# Tuning a nanobody against a GRAM domain-containing protein

The starting design is a 113-residue nanobody modelled against a helix and a neighbouring strand of its target, a GRAM domain-containing protein from Nitrososphaerota. All structures and binding effects here are computed, not measured.

Target sequence: MIEQGKDENIIIQEDCGEDKFGSGYLTLTNQRIIFQKGEARMLTLSKKITEIYLEVSLNKIKTVKTEGLLAKKVVIEVSEESGSKLYKFGVFSPGKWKDVIKDAVKTSSSK

Starting design: DVQLVESGGGLVQPGGSLRLSCAASESLFSDYAMAWYRQGPGEQRELVAVIASSGYTNYADSVKGRFTISRDNAKNMVYLLMSNLRPEDTAVYYCNRLGNGPWGQGTQVTVSS

Computed backbone of the complex, before any changes:
């Protein structure tokens, strides 16, 4: 669904919800995390150019955690010009997402 | 220097099984997630399976229930157990630290009727 750059590889993907954007498609690569709109109507008109809700380079991720035992969300803290911002994704396995995101950030920063 | 050596590929009939191995030389291997990718003829390299440093696993939809990724941190080894193989699983298989090169030579898996 995303247009991958050179040497960019997908690590994990999932249909999920985000508190502010609603339903979408969450993708982690070795370079970035992306949340895309899940609506399919764009297939007939555009090449999904306008489907991205969030695109965050791994080096902008400050923290990753899970939120509450009952909430079942993975939460990323992102550095933005106006300060840090939180994004919360309702995924099936928040611990898996947390650990894989942490590993991806660590690997990208070991340059 | 870190080197990744894939092995265990071969020619197998549909429905067959193979176990791929990935040997890494890095002493801090257990601190990193590892992944298997594959590339079929004329195709882009695609994710097959991930094992996080914590041990959590994730699989591409096309292989769920058929493939199992595992690791042996004491031996710096990652494995991919492939069961119920199909012709579309034919590819060169690579292990890597979450797609961040360098890439090894890979190991060829061919599933033919």
């Amino acid at each position: 669904m995303i247009e991958q750059g050179k040497d960019e590889n997908i690590i994990i993907q999932e249909d999920c919800g985000e508190d502010k954007f609603g339903s979408g498609y969450l993708t982690l690569t070795n370079q970035r995390i992306i949340f895309q709109k899940g609506e399919a109507r764009m297939l007939t008109l555009s090449k999904k150019i306008t489907e991205i809700y969030l695109e965050v380079s791994l080096n902008k991720i400050k923290t990753v955690k899970t939120e509450g035992l009952l909430a079942k969300k993975v939460v990323i803290e992102v550095s933005e010009e106006s300060g840090s911002k939180l994004y919360k994704f309702g995924v099936f396995s928040p611990g898996k997402w947390k650990d894989v995101i942490k590993d991806a950030v660590k690997t990208s920063s070991s340059k | 220097d870190v080197q990744l050596v894939e092995s265990g590929g071969g020619l197998v009939q549909p429905g067959g099984s193979l176990r791929l191995s990935c040997a890494a030389s890095e002493s801090l291997f257990s601190d990193y997630a590892m992944a298997w990718y594959r590339q079929g003829p004329g195709e882009q390299r695609e994710l097959v399976a991930v094992i996080a440093s914590s041990g959590y696993t994730n699989y591409a939809d096309s292989v769920k229930g058929r493939f199992t990724i595992s690791r042996d941190n004491a031996k710096n080894m990652v494995y991919l157990l492939m069961s119920n193989l199909r012709p579309e699983d034919t590819a060169v298989y690579y292990c890597n630290r979450l797609g961040n090169g360098p890439w090894g030579q890979g190991t060829q898996v061919t599933v033919s009727s």

In CDR1, the D31 backbone hydrogen-bonds to target K106, and A33 rests against target D103. In CDR2, S53, S54 and N58 hydrogen-bond to target D103, D99 and K96, respectively, with Y56 packed alongside. In CDR3, L98 meets target I11, D103 and A104, while G99 and N100 engage target N30. Framework residues Y37, L47 and W103 cover the target's N9 to I11 stretch.

## 1. Y56K+G99R

Is Y56K+G99R predicted to improve on the starting design, the initial baseline? No, it is a step backward.

Y56 lies against target G95, K96 and D99, and the G99 backbone hydrogen-bonds to target N30. The new design cannot be placed reliably. Losing either the aromatic ring or glycine's flexibility could be responsible.

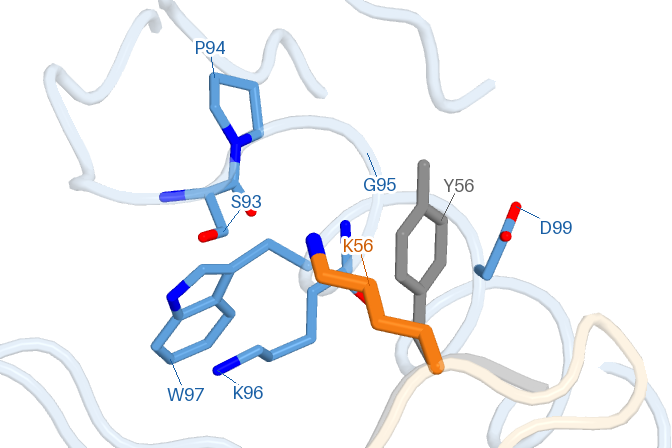
Y56K is overlaid on the baseline pose near target G95, K96 and D99, with the old side chain gray, the new orange and target residues blue. The close-ups each come from a single predicted structure, whose polar contacts are dashed; the discussion ignores those that don't recur across predictions.

## 2. T57S+N58G

Does T57S+N58G improve, impair or maintain predicted binding? It likely impairs it.

Target K96 hydrogen-bonds to the T57 backbone and to N58, which also touches target I12. No dependable pose emerges. Glycine removes the amide and may loosen the loop, though serine could contribute too.

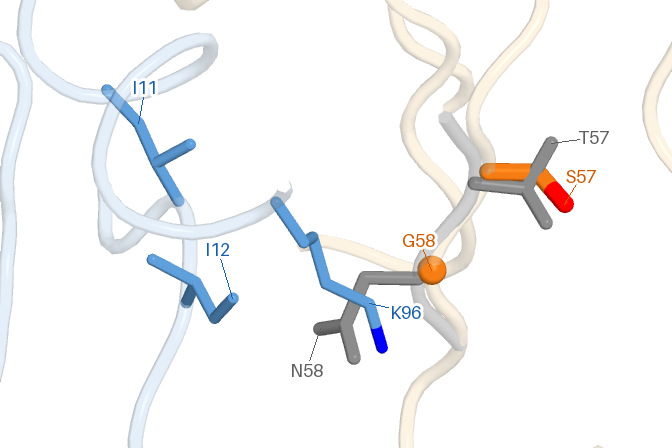
T57S+N58G is overlaid on the baseline pose beside target I11, I12 and K96.

## 3. S53A

Is S53A expected to hold the target more firmly than the baseline does? No, less firmly.

S53 hydrogen-bonds to target D103 through both backbone and side chain. Alanine lacks only the hydroxyl, yet the pose becomes uncertain, suggesting that this bond to the carboxylate helps anchor CDR2.

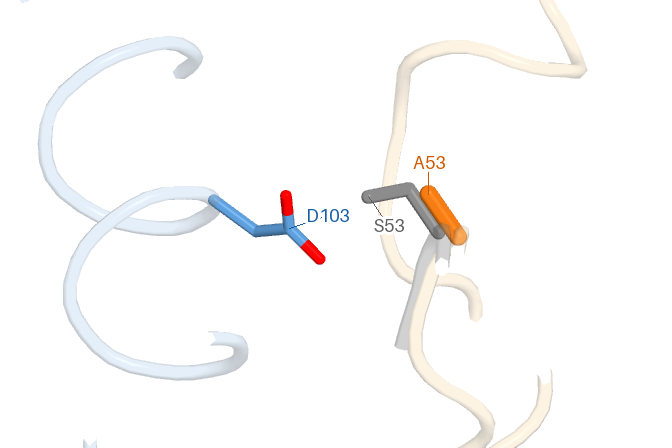
S53A is overlaid on the baseline pose next to target D103.

## 4. S54R+N100S

Is S54R+N100S a predicted improvement on the baseline? No, it does worse.

S54 hydrogen-bonds to target D99, while N100 bonds to target N30 and touches T107. The replacements have no trustworthy contacts. Arginine may be too bulky despite its complementary charge, or serine too short.

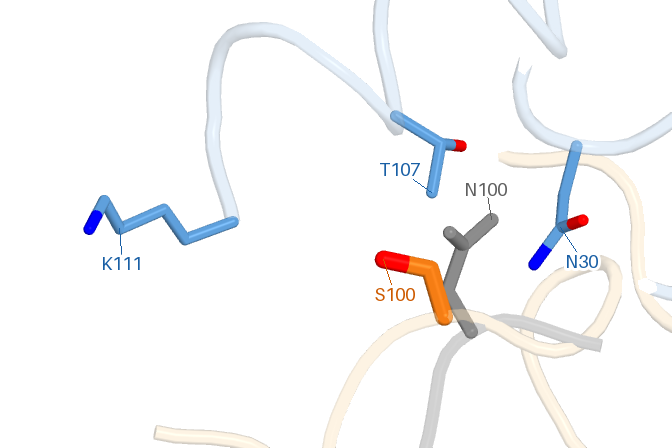
N100S appears with target N30, T107 and K111.

## 5. L98F+G99E

Should L98F+G99E strengthen, weaken or preserve modelled binding? It likely weakens it.

L98 fits against target I11, D103 and A104, and the G99 backbone bonds to target N30. The new placement is unresolved. A rigid ring might crowd the site, or glutamate might strain a turn suited to glycine.

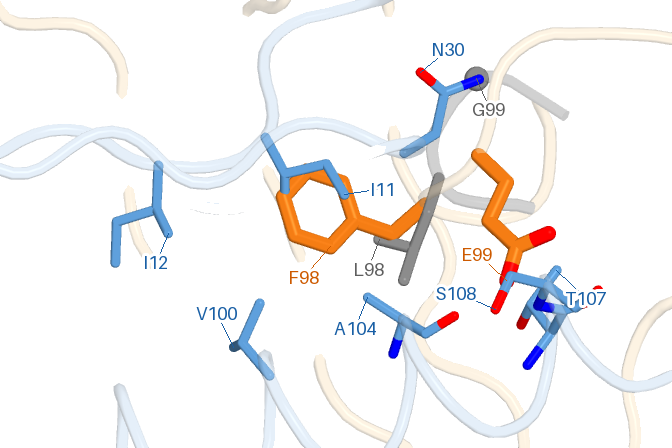
L98F+G99E is overlaid on the baseline pose near target I11, N30 and A104.

## 6. Y56D

Does Y56D give a firmer predicted hold on the target? No, a looser one.

Aspartate removes the ring lying on target G95, K96 and D99, and no reliable pose remains. Lost packing would fit both this result and the design containing Y56K. Repulsion from target D99 may add to it.

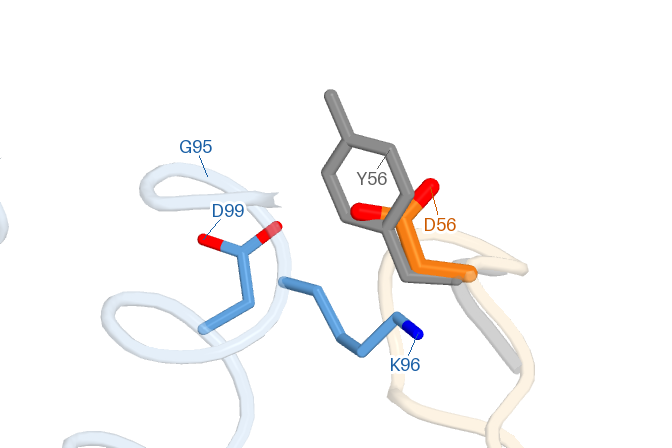
Y56D is overlaid on the baseline pose beside target G95, K96 and D99.

## 7. Y32H+A33I

Is Y32H+A33I predicted to improve on the baseline? Yes, greatly, and it becomes the new baseline.

Y32 only grazes target K106 and T107, whereas H32 packs against both and hydrogen-bonds to T107. I33 keeps alanine's contact with target D103, adds I11 and A104, and bonds through its backbone to target T107. Its larger hydrophobic side chain plausibly fills space between strand and helix, but neither change is tested alone.

The pose also shifts. D31 trades its backbone bond to target K106 for packing and a salt bridge, and the S30 backbone now bonds to that lysine. L47 leaves target I11, and S54 loses its hydrogen bond to target D99.

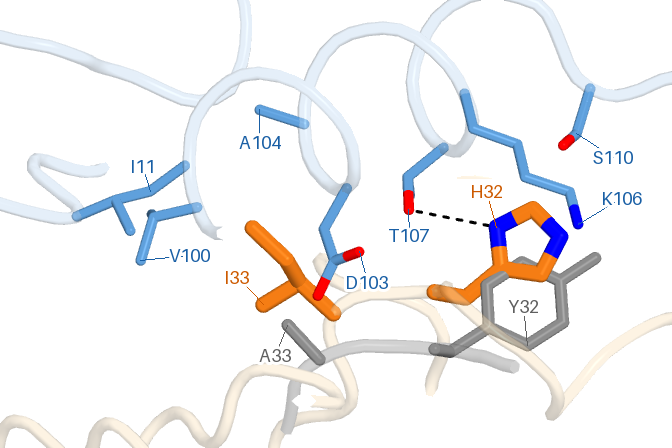
Y32H+A33I appears with target I11, D103, A104, K106 and T107.

## 8. N58D+L98T

Does N58D+L98T improve, impair or maintain computed binding? It likely impairs it severely.

In the shifted baseline, N58 hydrogen-bonds to the backbone of target I11, and L98 lies against target I11 and N30. The new design has no clear placement. Aspartate cannot donate that hydrogen bond and threonine offers less hydrophobic surface, so either could be at fault.

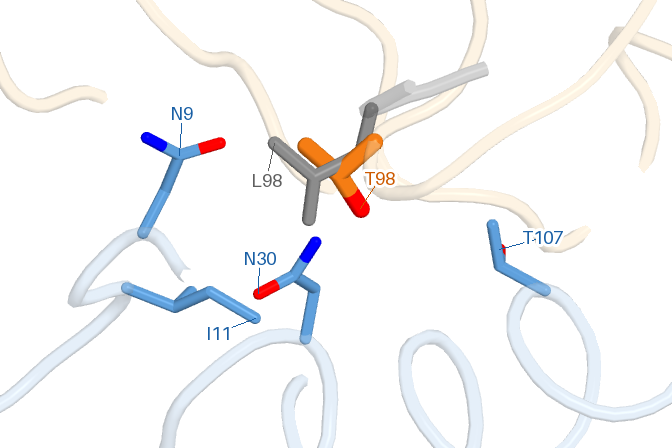
L98T is overlaid on the baseline pose near target N9, I11 and N30.

## 9. L98F

Is the target expected to be held more firmly with L98F alone? No, far less firmly.

Leucine's packing against target I11 and N30 and its backbone bond to N30 give way to an uncertain pose. Phenylalanine is also hydrophobic, so size or shape is the probable obstacle.

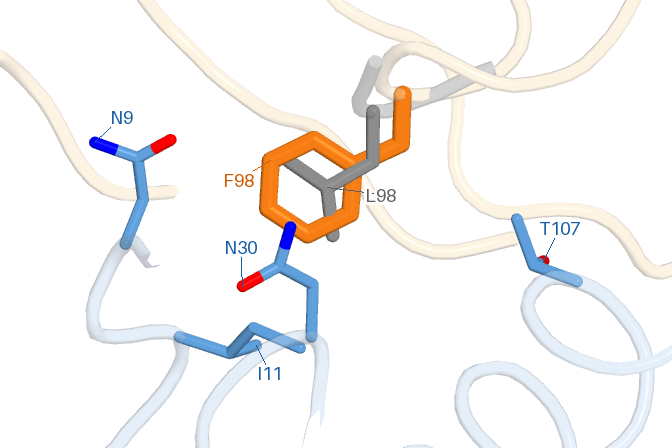
L98F appears with target N9, I11, N30 and T107.

## 10. S54N

Is S54N a predicted advance on the baseline? No, it is a large step backward.

S54 sits against target D99, and with asparagine the binder cannot be positioned reliably. That modest contact does not explain so large a loss.

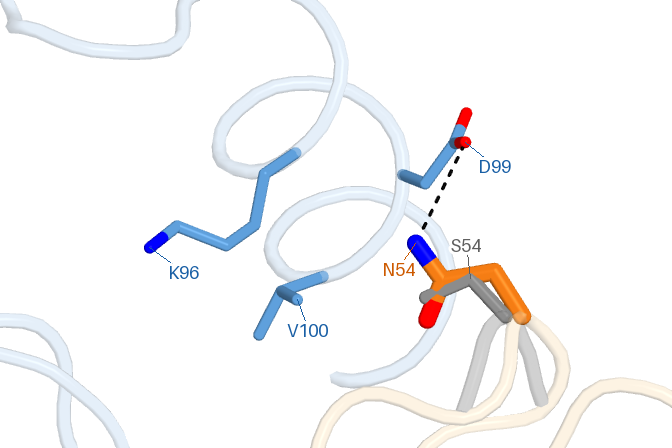
S54N appears beside target K96, D99 and V100.

## 11. S30T+H32D

Should S30T+H32D help, harm or preserve predicted binding? It likely harms it greatly.

The S30 backbone bonds to target K106, and H32 engages target K106 and T107. The new contacts are uncertain. Threonine could in principle keep a backbone bond, making loss of the histidine ring the likelier, though unproven, cause.

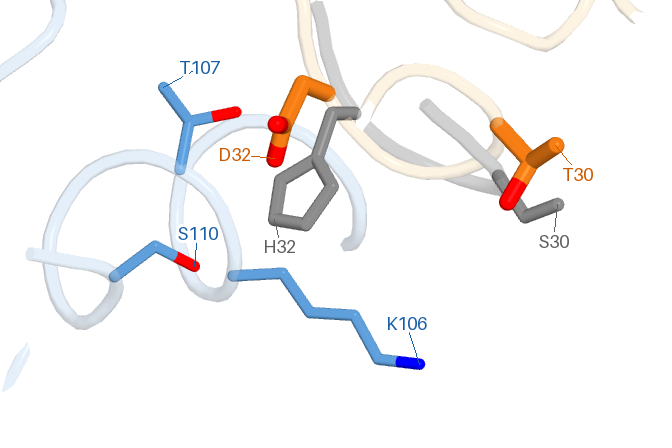
S30T+H32D appears with target K106, T107 and S110.

## 12. D31I

Does D31I tighten the modelled hold on the target? No, it loosens it sharply.

D31 forms a salt bridge with target K106. Isoleucine has no charge to offer and yields no dependable pose, suggesting that this position needs the charge pair.

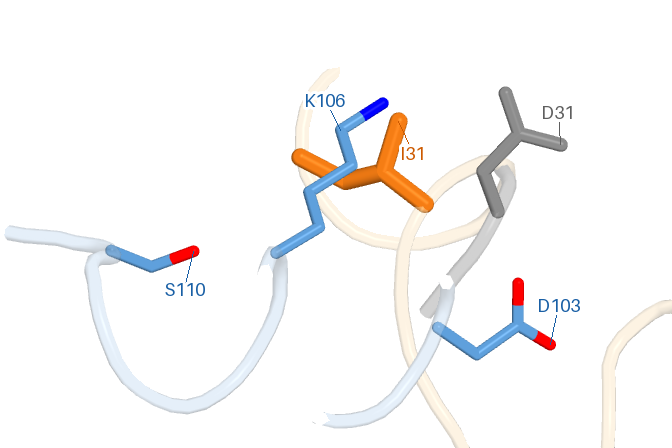
D31I is overlaid on the baseline pose near target D103, K106 and S110.

## 13. S54K+L98I

Is S54K+L98I predicted to improve on the baseline? Yes, it is an improvement, and both changes carry forward.

K54 keeps serine's contact with target D99 and adds a salt bridge. I98 retains leucine's contacts with target I11 and N30 and also reaches N9. Elsewhere, R97 gains a hydrogen bond to the backbone of target K111, while N100 loses one to that of target T107. Charge pairing and a better aliphatic fit may both help.

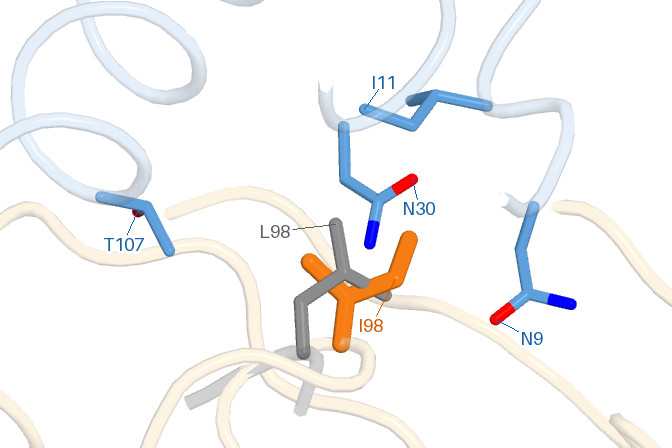
L98I appears with target N9, I11, N30 and T107.

## 14. I98Y

Does I98Y improve, impair or maintain expected binding? It likely impairs it badly.

I98 nestles against target N9, I11 and N30, whereas tyrosine leaves the pose unresolved. As with phenylalanine, an aromatic ring seems too bulky here.

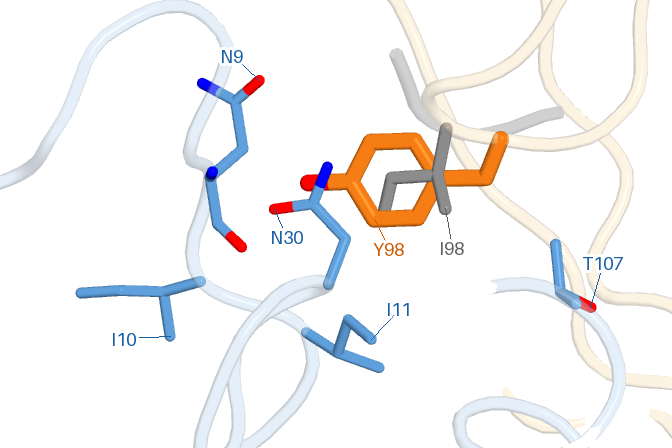
I98Y appears among target N9, I10, I11 and N30.

## 15. S30R

Is S30R expected to hold the target more firmly? Yes, more firmly, and it joins the baseline.

R30 makes the same backbone bond to target K106 as serine, while I98 loses its backbone bond to target N30. These contacts do not explain the gain.

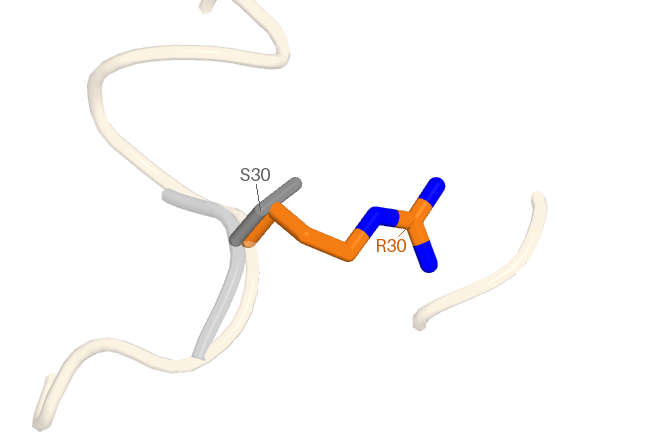
S30R appears with no target residue close enough to draw.

## 16. D31H+K54D

Is D31H+K54D a predicted improvement? No, it is a major setback.

D31 pairs with target K106, and K54 with target D99. The changes remove both charge pairs, and no credible pose results. Placing an acid beside target D99 probably adds repulsion.

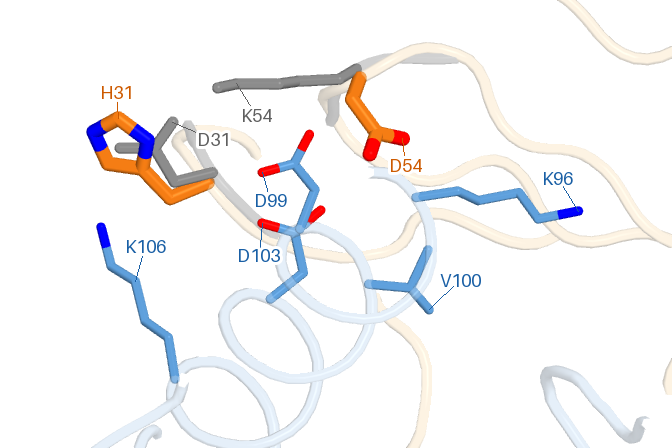
D31H+K54D is overlaid on the baseline pose near target D99, D103 and K106.

## 17. D31Q+Y56R

Should D31Q+Y56R strengthen, weaken or preserve computed binding? It likely weakens it greatly.

Glutamine lacks the charge that pairs D31 with target K106. Arginine replaces a tyrosine that now lies against target I11, I12, K96 and V100 and hydrogen-bonds to the I11 backbone. The new placement is unreliable, and either loss could account for that.

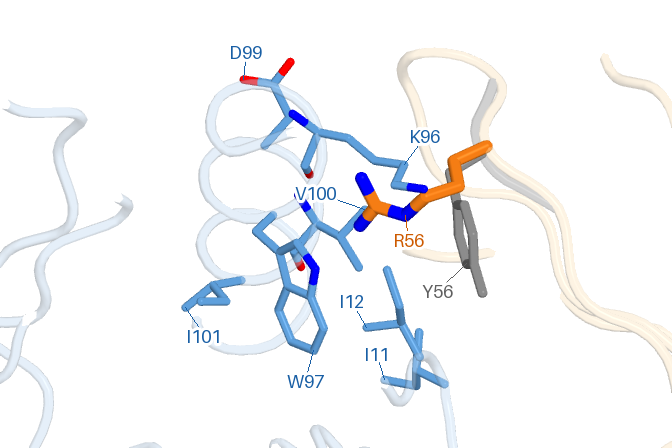
Y56R is overlaid on the baseline pose beside target I11, I12, K96 and V100.

## 18. G99Y

Does G99Y give a firmer predicted hold than the baseline? No, a far weaker one.

G99 only brushes target D7, N9 and N30. Tyrosine packs against N30, and H32 gains a hydrogen bond to target S110, so the contacts do not explain the decline. The loop may need glycine's small size or backbone freedom.

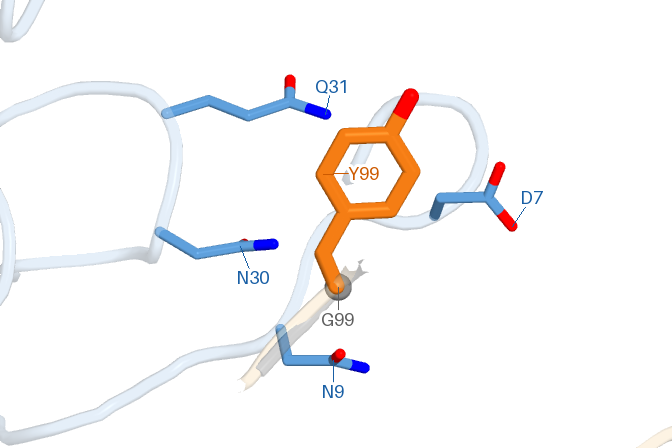
G99Y appears with target D7, N9, N30 and Q31.

## What this target wants from a binder

The best design carries S30R+Y32H+A33I+S54K+L98I. It is predicted to bind far better than the starting design, with a confidently modelled interface.

Final design: DVQLVESGGGLVQPGGSLRLSCAASESLFRDHIMAWYRQGPGEQRELVAVIASKGYTNYADSVKGRFTISRDNAKNMVYLLMSNLRPEDTAVYYCNRIGNGPWGQGTQVTVSS

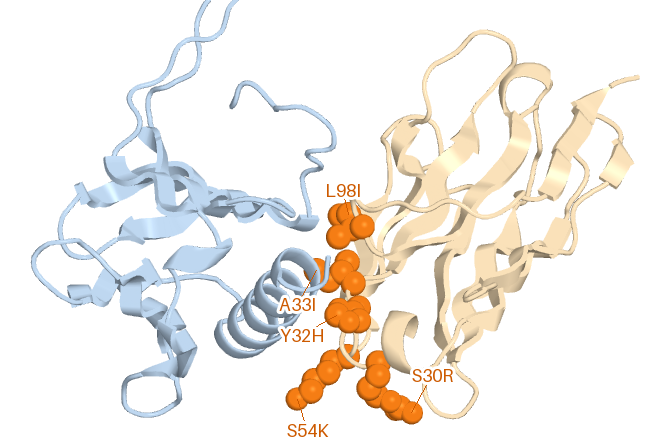
The final complex shows the target in pale blue and the binder in pale orange, with changed side chains as orange spheres.

Along the target helix, the predictions favor complementary charges and hydrogen bonds: binder D31 facing target K106, K54 facing target D99, the S53 hydroxyl on target D103, and H32 on target T107. Around target I11, they favor branched aliphatic side chains at binder positions 33 and 98, with Y56 and N58 bonding to the strand's backbone. Arginine is favored at binder position 30 for unclear reasons. H32 with I33, and K54 with I98, are supported only as pairs.

The predictions argue against aromatic rings at binder position 98, asparagine at 54, removing the charge at 31 or the hydroxyl at 53, and replacing Y56 with a charged residue. They also favor keeping binder G99, since every design that replaces it fares worse, even one that gains contacts.